Q: The target is a DUF4783 domain-containing protein from a Crocinitomicaceae bacterium.

Target sequence: MKFLFTLFFIFPLFLKSDFPYEKIKQAFELNDSKKIALMCKDKVLINIMGKENVYSQSQANLVLKDFFKRKPGSSFKFFFKGQDTVKKTKQLPDGSFAIGNYKSKNSEFRVTIHLKKMSNEFKIESLIIELS

Starting nanobody, numbered sequentially: EVQLVESGGGTVQPGGSLRLSCEVSGTNSFPILMGWDRQAPGKQRELVATIIVDIFKYYADSVKGRFAISRDKDKNTVYLEMNNLKPEDTAVYYCDVLRYDFDKDYQEHSWGQGTQVTVSS

All structures and outcomes here are computed, and nothing has been measured in the laboratory.

What happens when the binder's CDR2 takes isoleucine 55 to arginine and phenylalanine 56 to tyrosine, and its CDR3 takes histidine 109 to aspartate?

A: Predicted binding is improved, and all three edits carry forward. Arg55 keeps isoleucine's packing against target Ile128 and adds a salt bridge to Glu52. Tyr56 stays on target Phe97 and Ile128, leaves His114, and hydrogen-bonds to Ser126. Position 109 only grazes the target either way. The new polar contacts may help, but no edit can be credited alone.

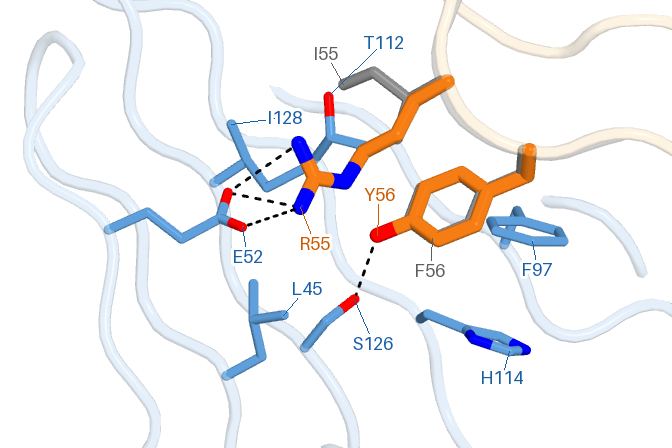
Tyr56 and Arg55 near target Glu52, Phe97, Ser126 and Ile128, with old side chains gray, new ones orange and target residues blue. Only one of the repeated predictions is pictured each time, with dashes for its possible hydrogen bonds; only those that persist from model to model count as bonds in the text.

Q: What about leucine 33 to alanine in CDR1, with tyrosine 100 to histidine and glutamine 107 to asparagine in CDR3?

A: The predicted effect is positive, making this the best design so far. His100 and Asn107 preserve the packing and backbone hydrogen bond, respectively, with target Phe79. Ala33 brushes target Lys90 and Leu92, where leucine had no stable contact. Binder Ile32 and Val53 gain packing on target Ile99 and Thr112, so the smaller residues may permit a closer fit.

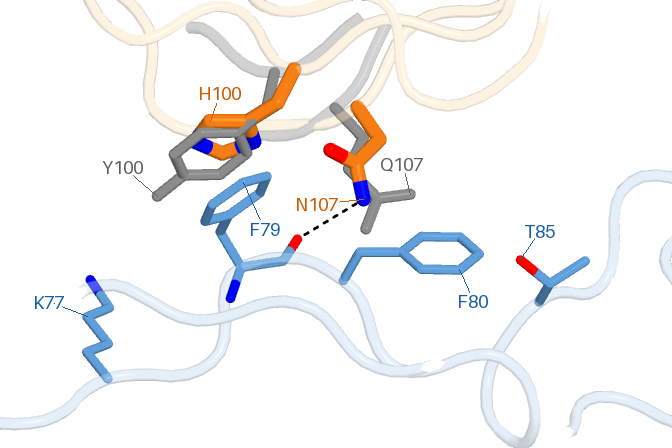
Asn107 and His100 beside target Phe79 and Phe80.

Q: And phenylalanine 30 to serine, in CDR1?

A: Predicted binding is reduced, so Phe30 stays. Its ring lies against target Phe79 and Arg110, whereas serine offers only a backbone hydrogen bond to Arg110. Polar contacts gained elsewhere apparently cannot replace that packing.

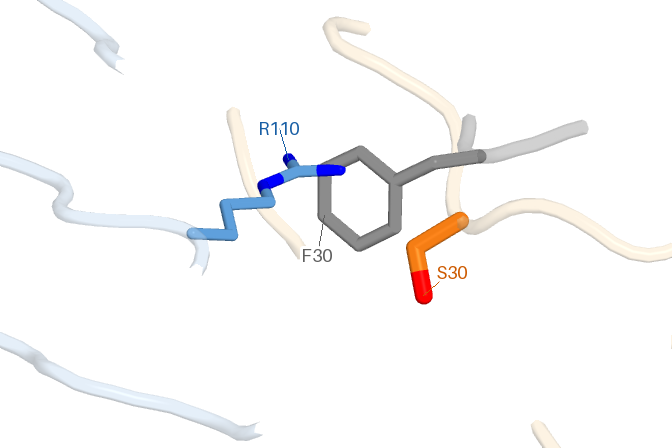
Phenylalanine 30 to serine near target Arg110, with the old binder laid onto the new pose.

Q: Suppose phenylalanine 30 to tyrosine comes with arginine 99 to tyrosine and tyrosine 106 to lysine in CDR3?

A: Predicted binding is essentially unchanged, and none is kept. Tyr30 covers target Phe79 and Arg110 as phenylalanine does, while binder positions 99 and 106 make no lasting contact before or after.

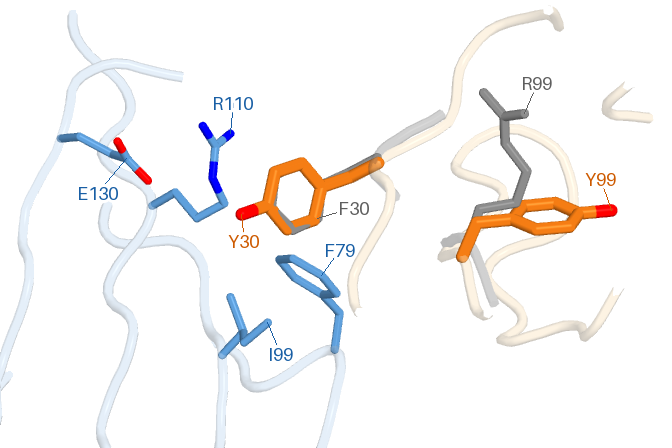
Tyr30 and Tyr99 with target Phe79 and Arg110.

Q: What does tyrosine 56 to glycine do?

A: Its predicted effect is negative. Without a side chain, the position loses its packing on target Phe97 and His114 and its hydrogen bond to Ser126. Binder Val53 also leaves target Thr112. The ring seems to support this patch, and Tyr56 remains.

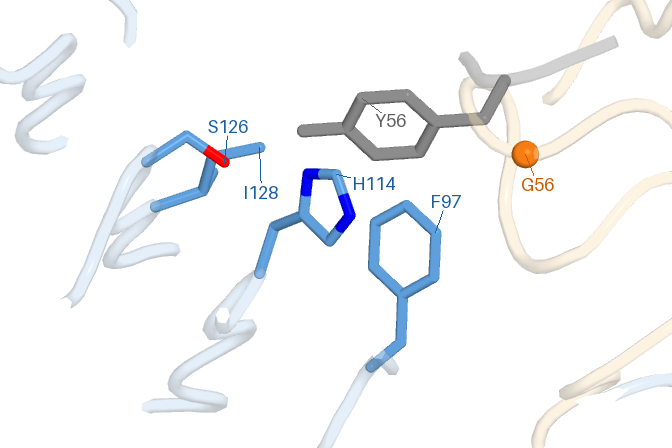
Tyrosine 56 to glycine by target Phe97, His114 and Ser126.

Q: How about tyrosine 56 to phenylalanine, histidine 100 to lysine and aspartate 109 to histidine?

A: This mutant has reduced predicted binding and is set aside. The pose shifts, with Phe56 retaining target Phe97 but losing His114 and Ser126. Lys100 still rests on target Phe79, and His109 has no stable contact. The missing hydroxyl is one possible cause among several.

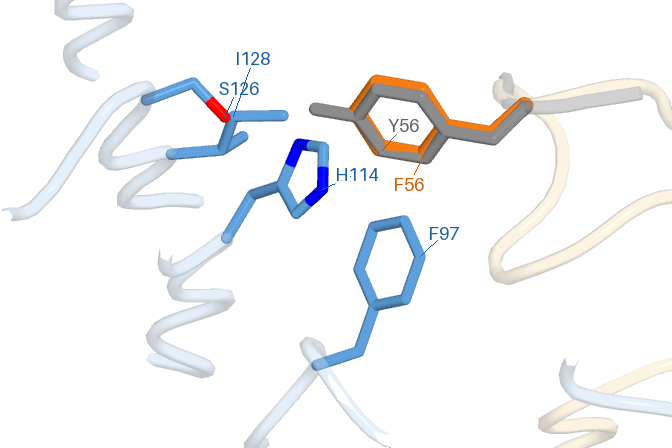
Tyrosine 56 to phenylalanine by target Phe97, His114 and Ser126.

Q: And isoleucine 32 to leucine, in CDR1?

A: Predicted binding is sharply reduced, so Ile32 stays. Isoleucine packs against target Phe80 and Ile99, while leucine trades Ile99 for Phe79. Both are hydrophobic and equal in size, which suggests that branching matters here.

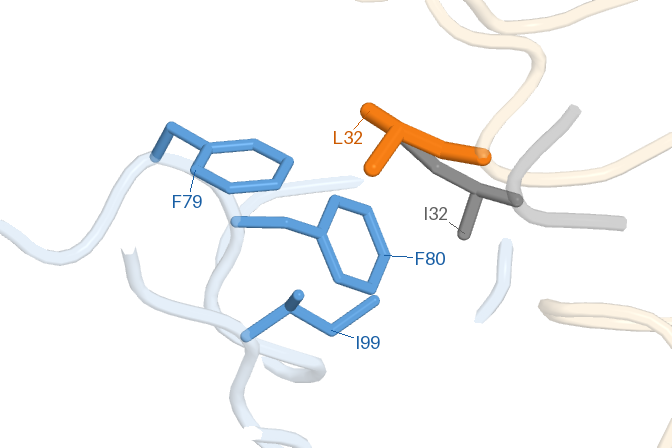
Isoleucine 32 to leucine among target Phe79, Phe80 and Ile99.

Q: What follows from aspartate 96 to arginine, in CDR3?

A: The predicted effect is strongly negative, with no reliable placement of the binder. Asp96, which is retained, forms a salt bridge with target Lys90. Arginine would remove that pairing and put a bulky positive group beside the lysine.

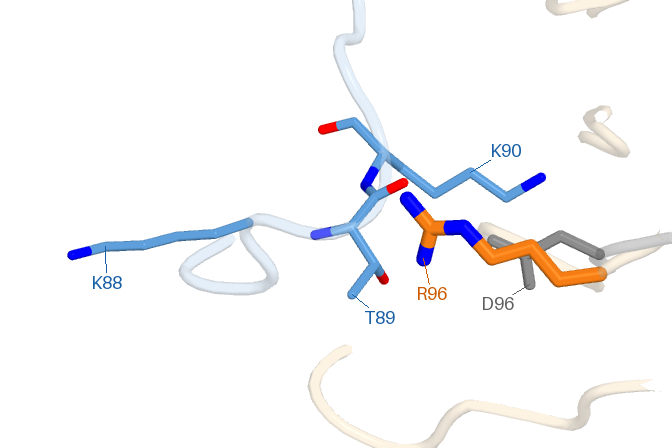
Aspartate 96 to arginine near target Lys90, with the mutant laid onto the earlier pose.

Q: What if phenylalanine 30 to tyrosine joins tyrosine 56 to histidine and asparagine 107 to histidine?

A: Predicted binding is greatly reduced, and the mutant is dropped. Tyr30 adds target Ile99 and a hydrogen bond to Arg110, and His107 adds Phe80 while keeping its backbone bond. However, His56 holds only target His114, losing Phe97 and Ser126, and binder Val53 and Arg55 lose packing. The CDR2 losses may outweigh the gains.

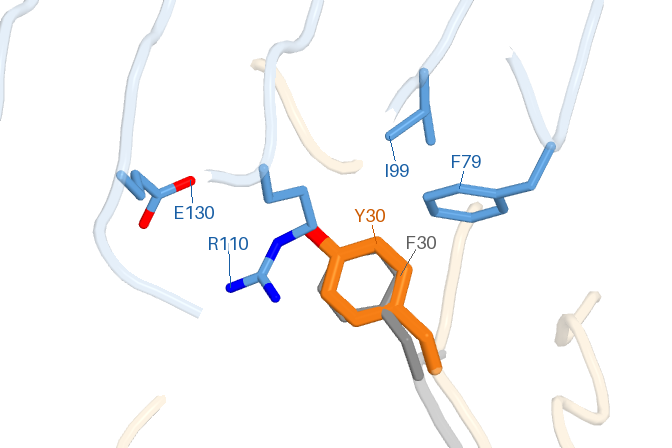
Phenylalanine 30 to tyrosine by target Phe79, Ile99 and Arg110.

Q: How does leucine 98 to glutamate fare, in CDR3?

A: It has a large negative predicted effect and is not kept. Leucine packs on target Phe80, which glutamate scarcely reaches. The pose moves, breaking the links from binder Arg55 and Tyr56 to target Glu52 and Ser126. A charge probably suits this hydrophobic spot poorly.

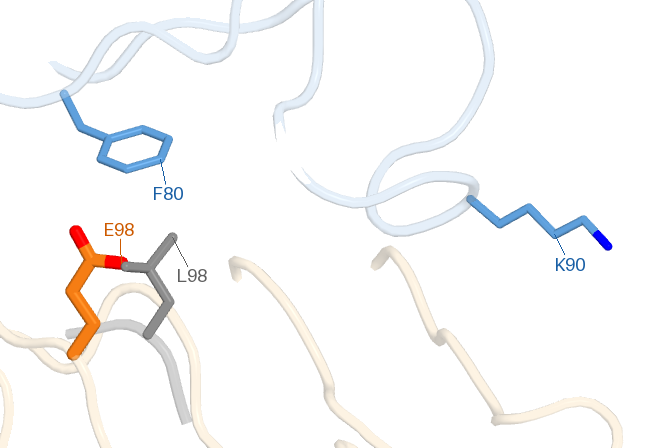
Leucine 98 to glutamate by target Phe80 and Lys90.

Q: And leucine 98 to proline?

A: Predicted binding is again much reduced, and no dependable pose emerges. Proline lacks leucine's reach toward target Phe80 and may distort the backbone. Leu98 stays.

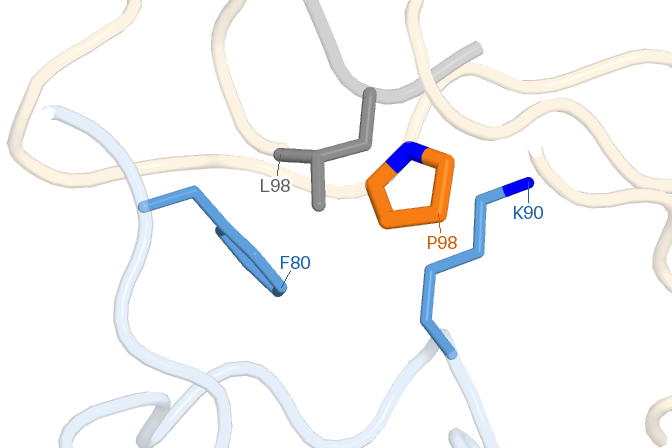
Leucine 98 to proline near target Phe80, with the mutant laid onto the earlier pose.

Q: What about the binder's valine 97 to arginine, also in CDR3?

A: The predicted effect is heavily negative, leaving the pose uncertain, so valine is kept. It has no stable target contact, so lost contacts cannot explain this. It may face the nanobody's core, where arginine would fit badly.

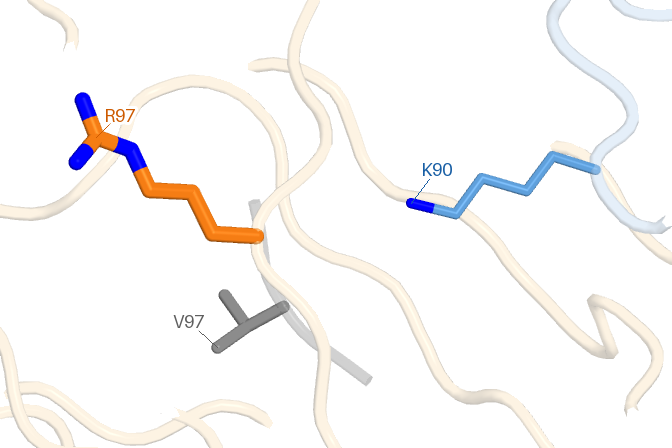
Binder valine 97 to arginine, shown with target Lys90.

Q: And aspartate 109 to tyrosine?

A: Predicted binding is improved, giving a new best design so far. Aspartate only skims target Thr89 and Lys90, while tyrosine packs against both, plausibly using lysine's hydrocarbon stem. In the binder's framework, Asp37 gains a salt bridge to target Lys90 and Leu47 settles on Pro93.

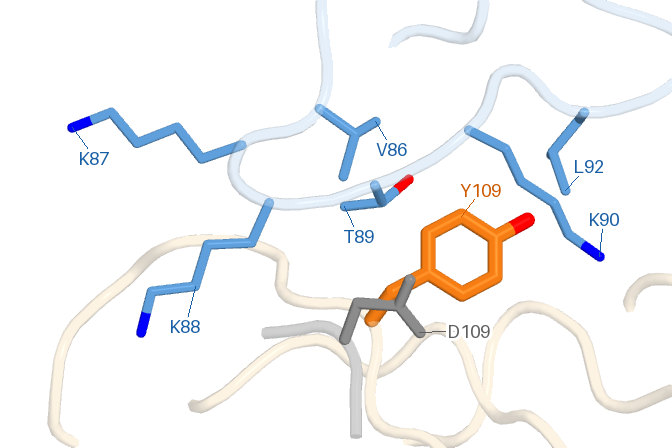
Aspartate 109 to tyrosine beside target Thr89 and Lys90.

Q: What comes of alanine 33 to isoleucine, aspartate 96 to tryptophan and tyrosine 109 to glutamine?

A: A large reduction in predicted binding, so none carries forward. In a shifted pose, Ile33 reaches target Phe80, while Trp96 and Gln109 contact Gln91. Both salt bridges to target Lys90 disappear, along with the tyrosine's packing. Releasing that lysine is a likely contributor.

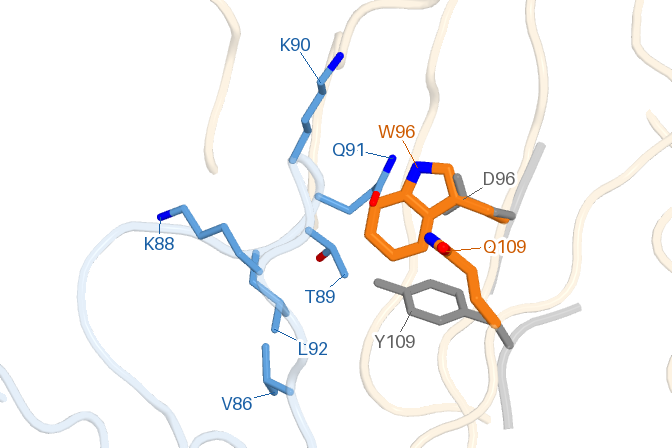
Gln109 and Trp96 by target Thr89, Lys90 and Gln91.

Q: How about tyrosine 56 to tryptophan, with glutamate 108 to tyrosine and tyrosine 109 to histidine in CDR3?

A: The predicted effect is negative, and the best design so far stands. Trp56 spreads from target Phe97 onto Thr112, His114 and Ile128 but loses the Ser126 bond. Neither Tyr108 nor His109 makes steady contact, the pose shifts, and binder Asp37 loses target Lys90. The broader packing apparently fails to compensate.

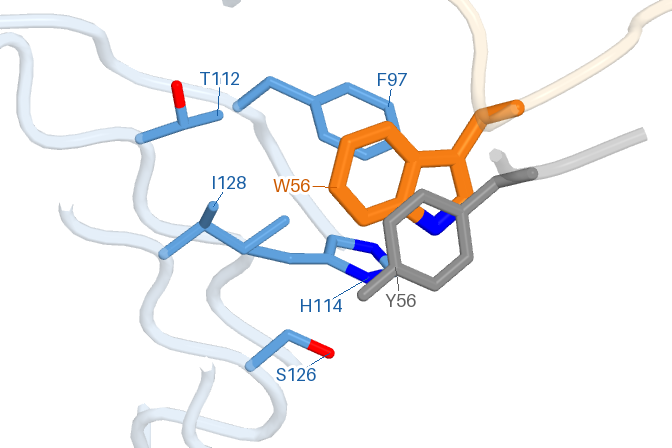
Tyrosine 56 to tryptophan by target Phe97, Thr112, His114 and Ile128.

Q: And phenylalanine 30 to tyrosine alone?

A: Predicted binding is about the same, and Phe30 remains. Either ring packs on target Phe79 and Arg110, so the hydroxyl seems to add little.

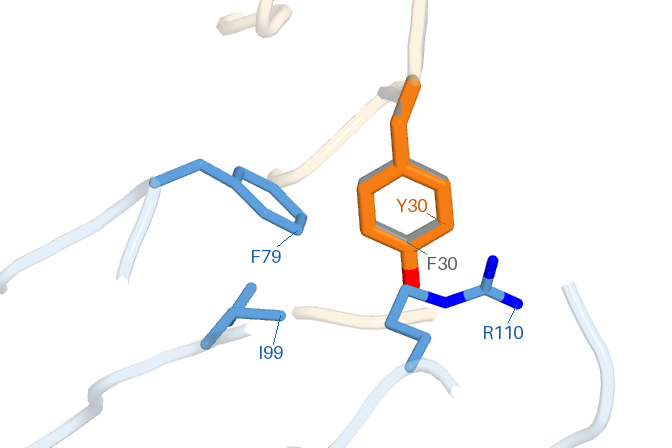
Phenylalanine 30 to tyrosine beside target Phe79 and Arg110.

Q: What about tyrosine 56 to lysine and tyrosine 58 to threonine in CDR2, plus asparagine 107 to phenylalanine?

A: Predicted binding is severely reduced, without a credible pose, and the edits are discarded. They replace residues that engage target Phe97 and Ser126, Pro93 and Asp94, and the Phe79 backbone, respectively. Losing two interface rings could explain it, though their shares are unknown.

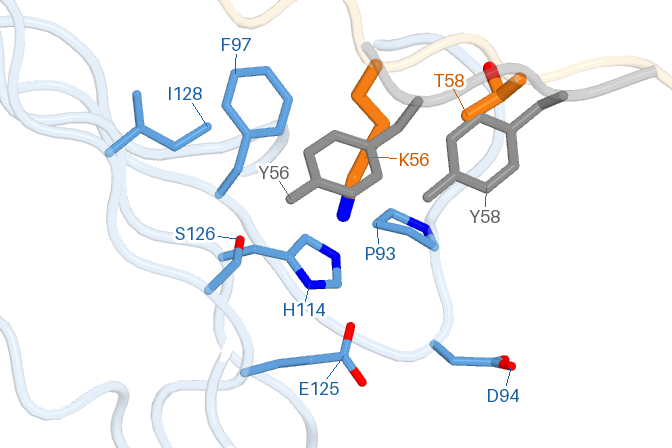
Lys56 and Thr58 with target Pro93, Asp94, Phe97 and Ser126.

Q: And aspartate 103 to valine, in CDR3?

A: Predicted binding is effectively unchanged, so the edit is not adopted. Neither residue holds a target contact, and binder Tyr109's added packing on target Val86 brings no clear benefit.

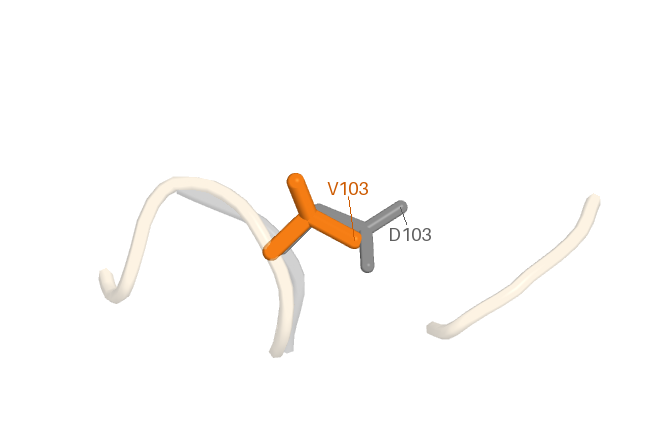
Aspartate 103 to valine, with no target residue close enough to draw.

Q: Which design is best overall?

A: The one that adds Ala33, Arg55, Tyr56, His100, Asn107 and Tyr109 to the starting nanobody. Its predicted binding is greatly improved, and its interface is modelled with confidence.

Its sequence is: EVQLVESGGGTVQPGGSLRLSCEVSGTNSFPIAMGWDRQAPGKQRELVATIIVDRYKYYADSVKGRFAISRDKDKNTVYLEMNNLKPEDTAVYYCDVLRHDFDKDYNEYSWGQGTQVTVSS

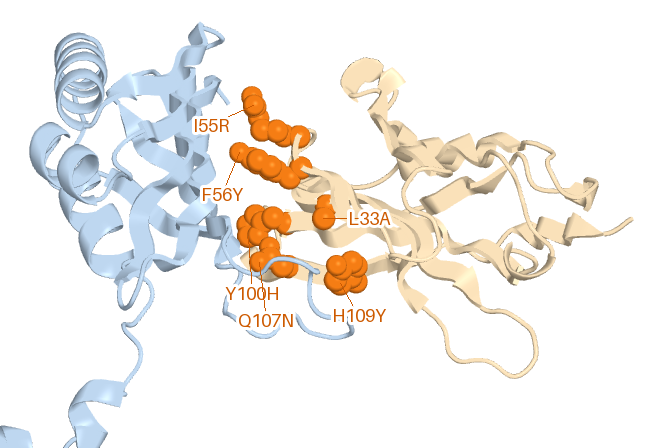
The final complex, with the target pale blue, the binder pale orange and side chains that differ from the start as orange spheres.

Q: What does this target want from a binder?

A: The predictions favor well-fitted hydrophobic side chains over target Phe79, Phe80 and Ile99: an aromatic ring at binder position 30, isoleucine at 32 and leucine at 98. Around target Lys90, they favor aspartates at 37 and 96 and tyrosine at 109. Tyr56 suits target Phe97 and Ser126 by combining a ring with a hydroxyl.

Supporting contacts, never tested singly, pair binder Arg55 with target Glu52, Tyr58 with Pro93 and Asp94, Asp105 with Lys77, and His100 and Asn107 with Phe79. Binder positions 99, 103 and 106 appear tolerant.

The predictions argue against removing the rings at binder positions 30 and 56, leucine at 32, arginine at 96 or 97, and glutamate or proline at 98.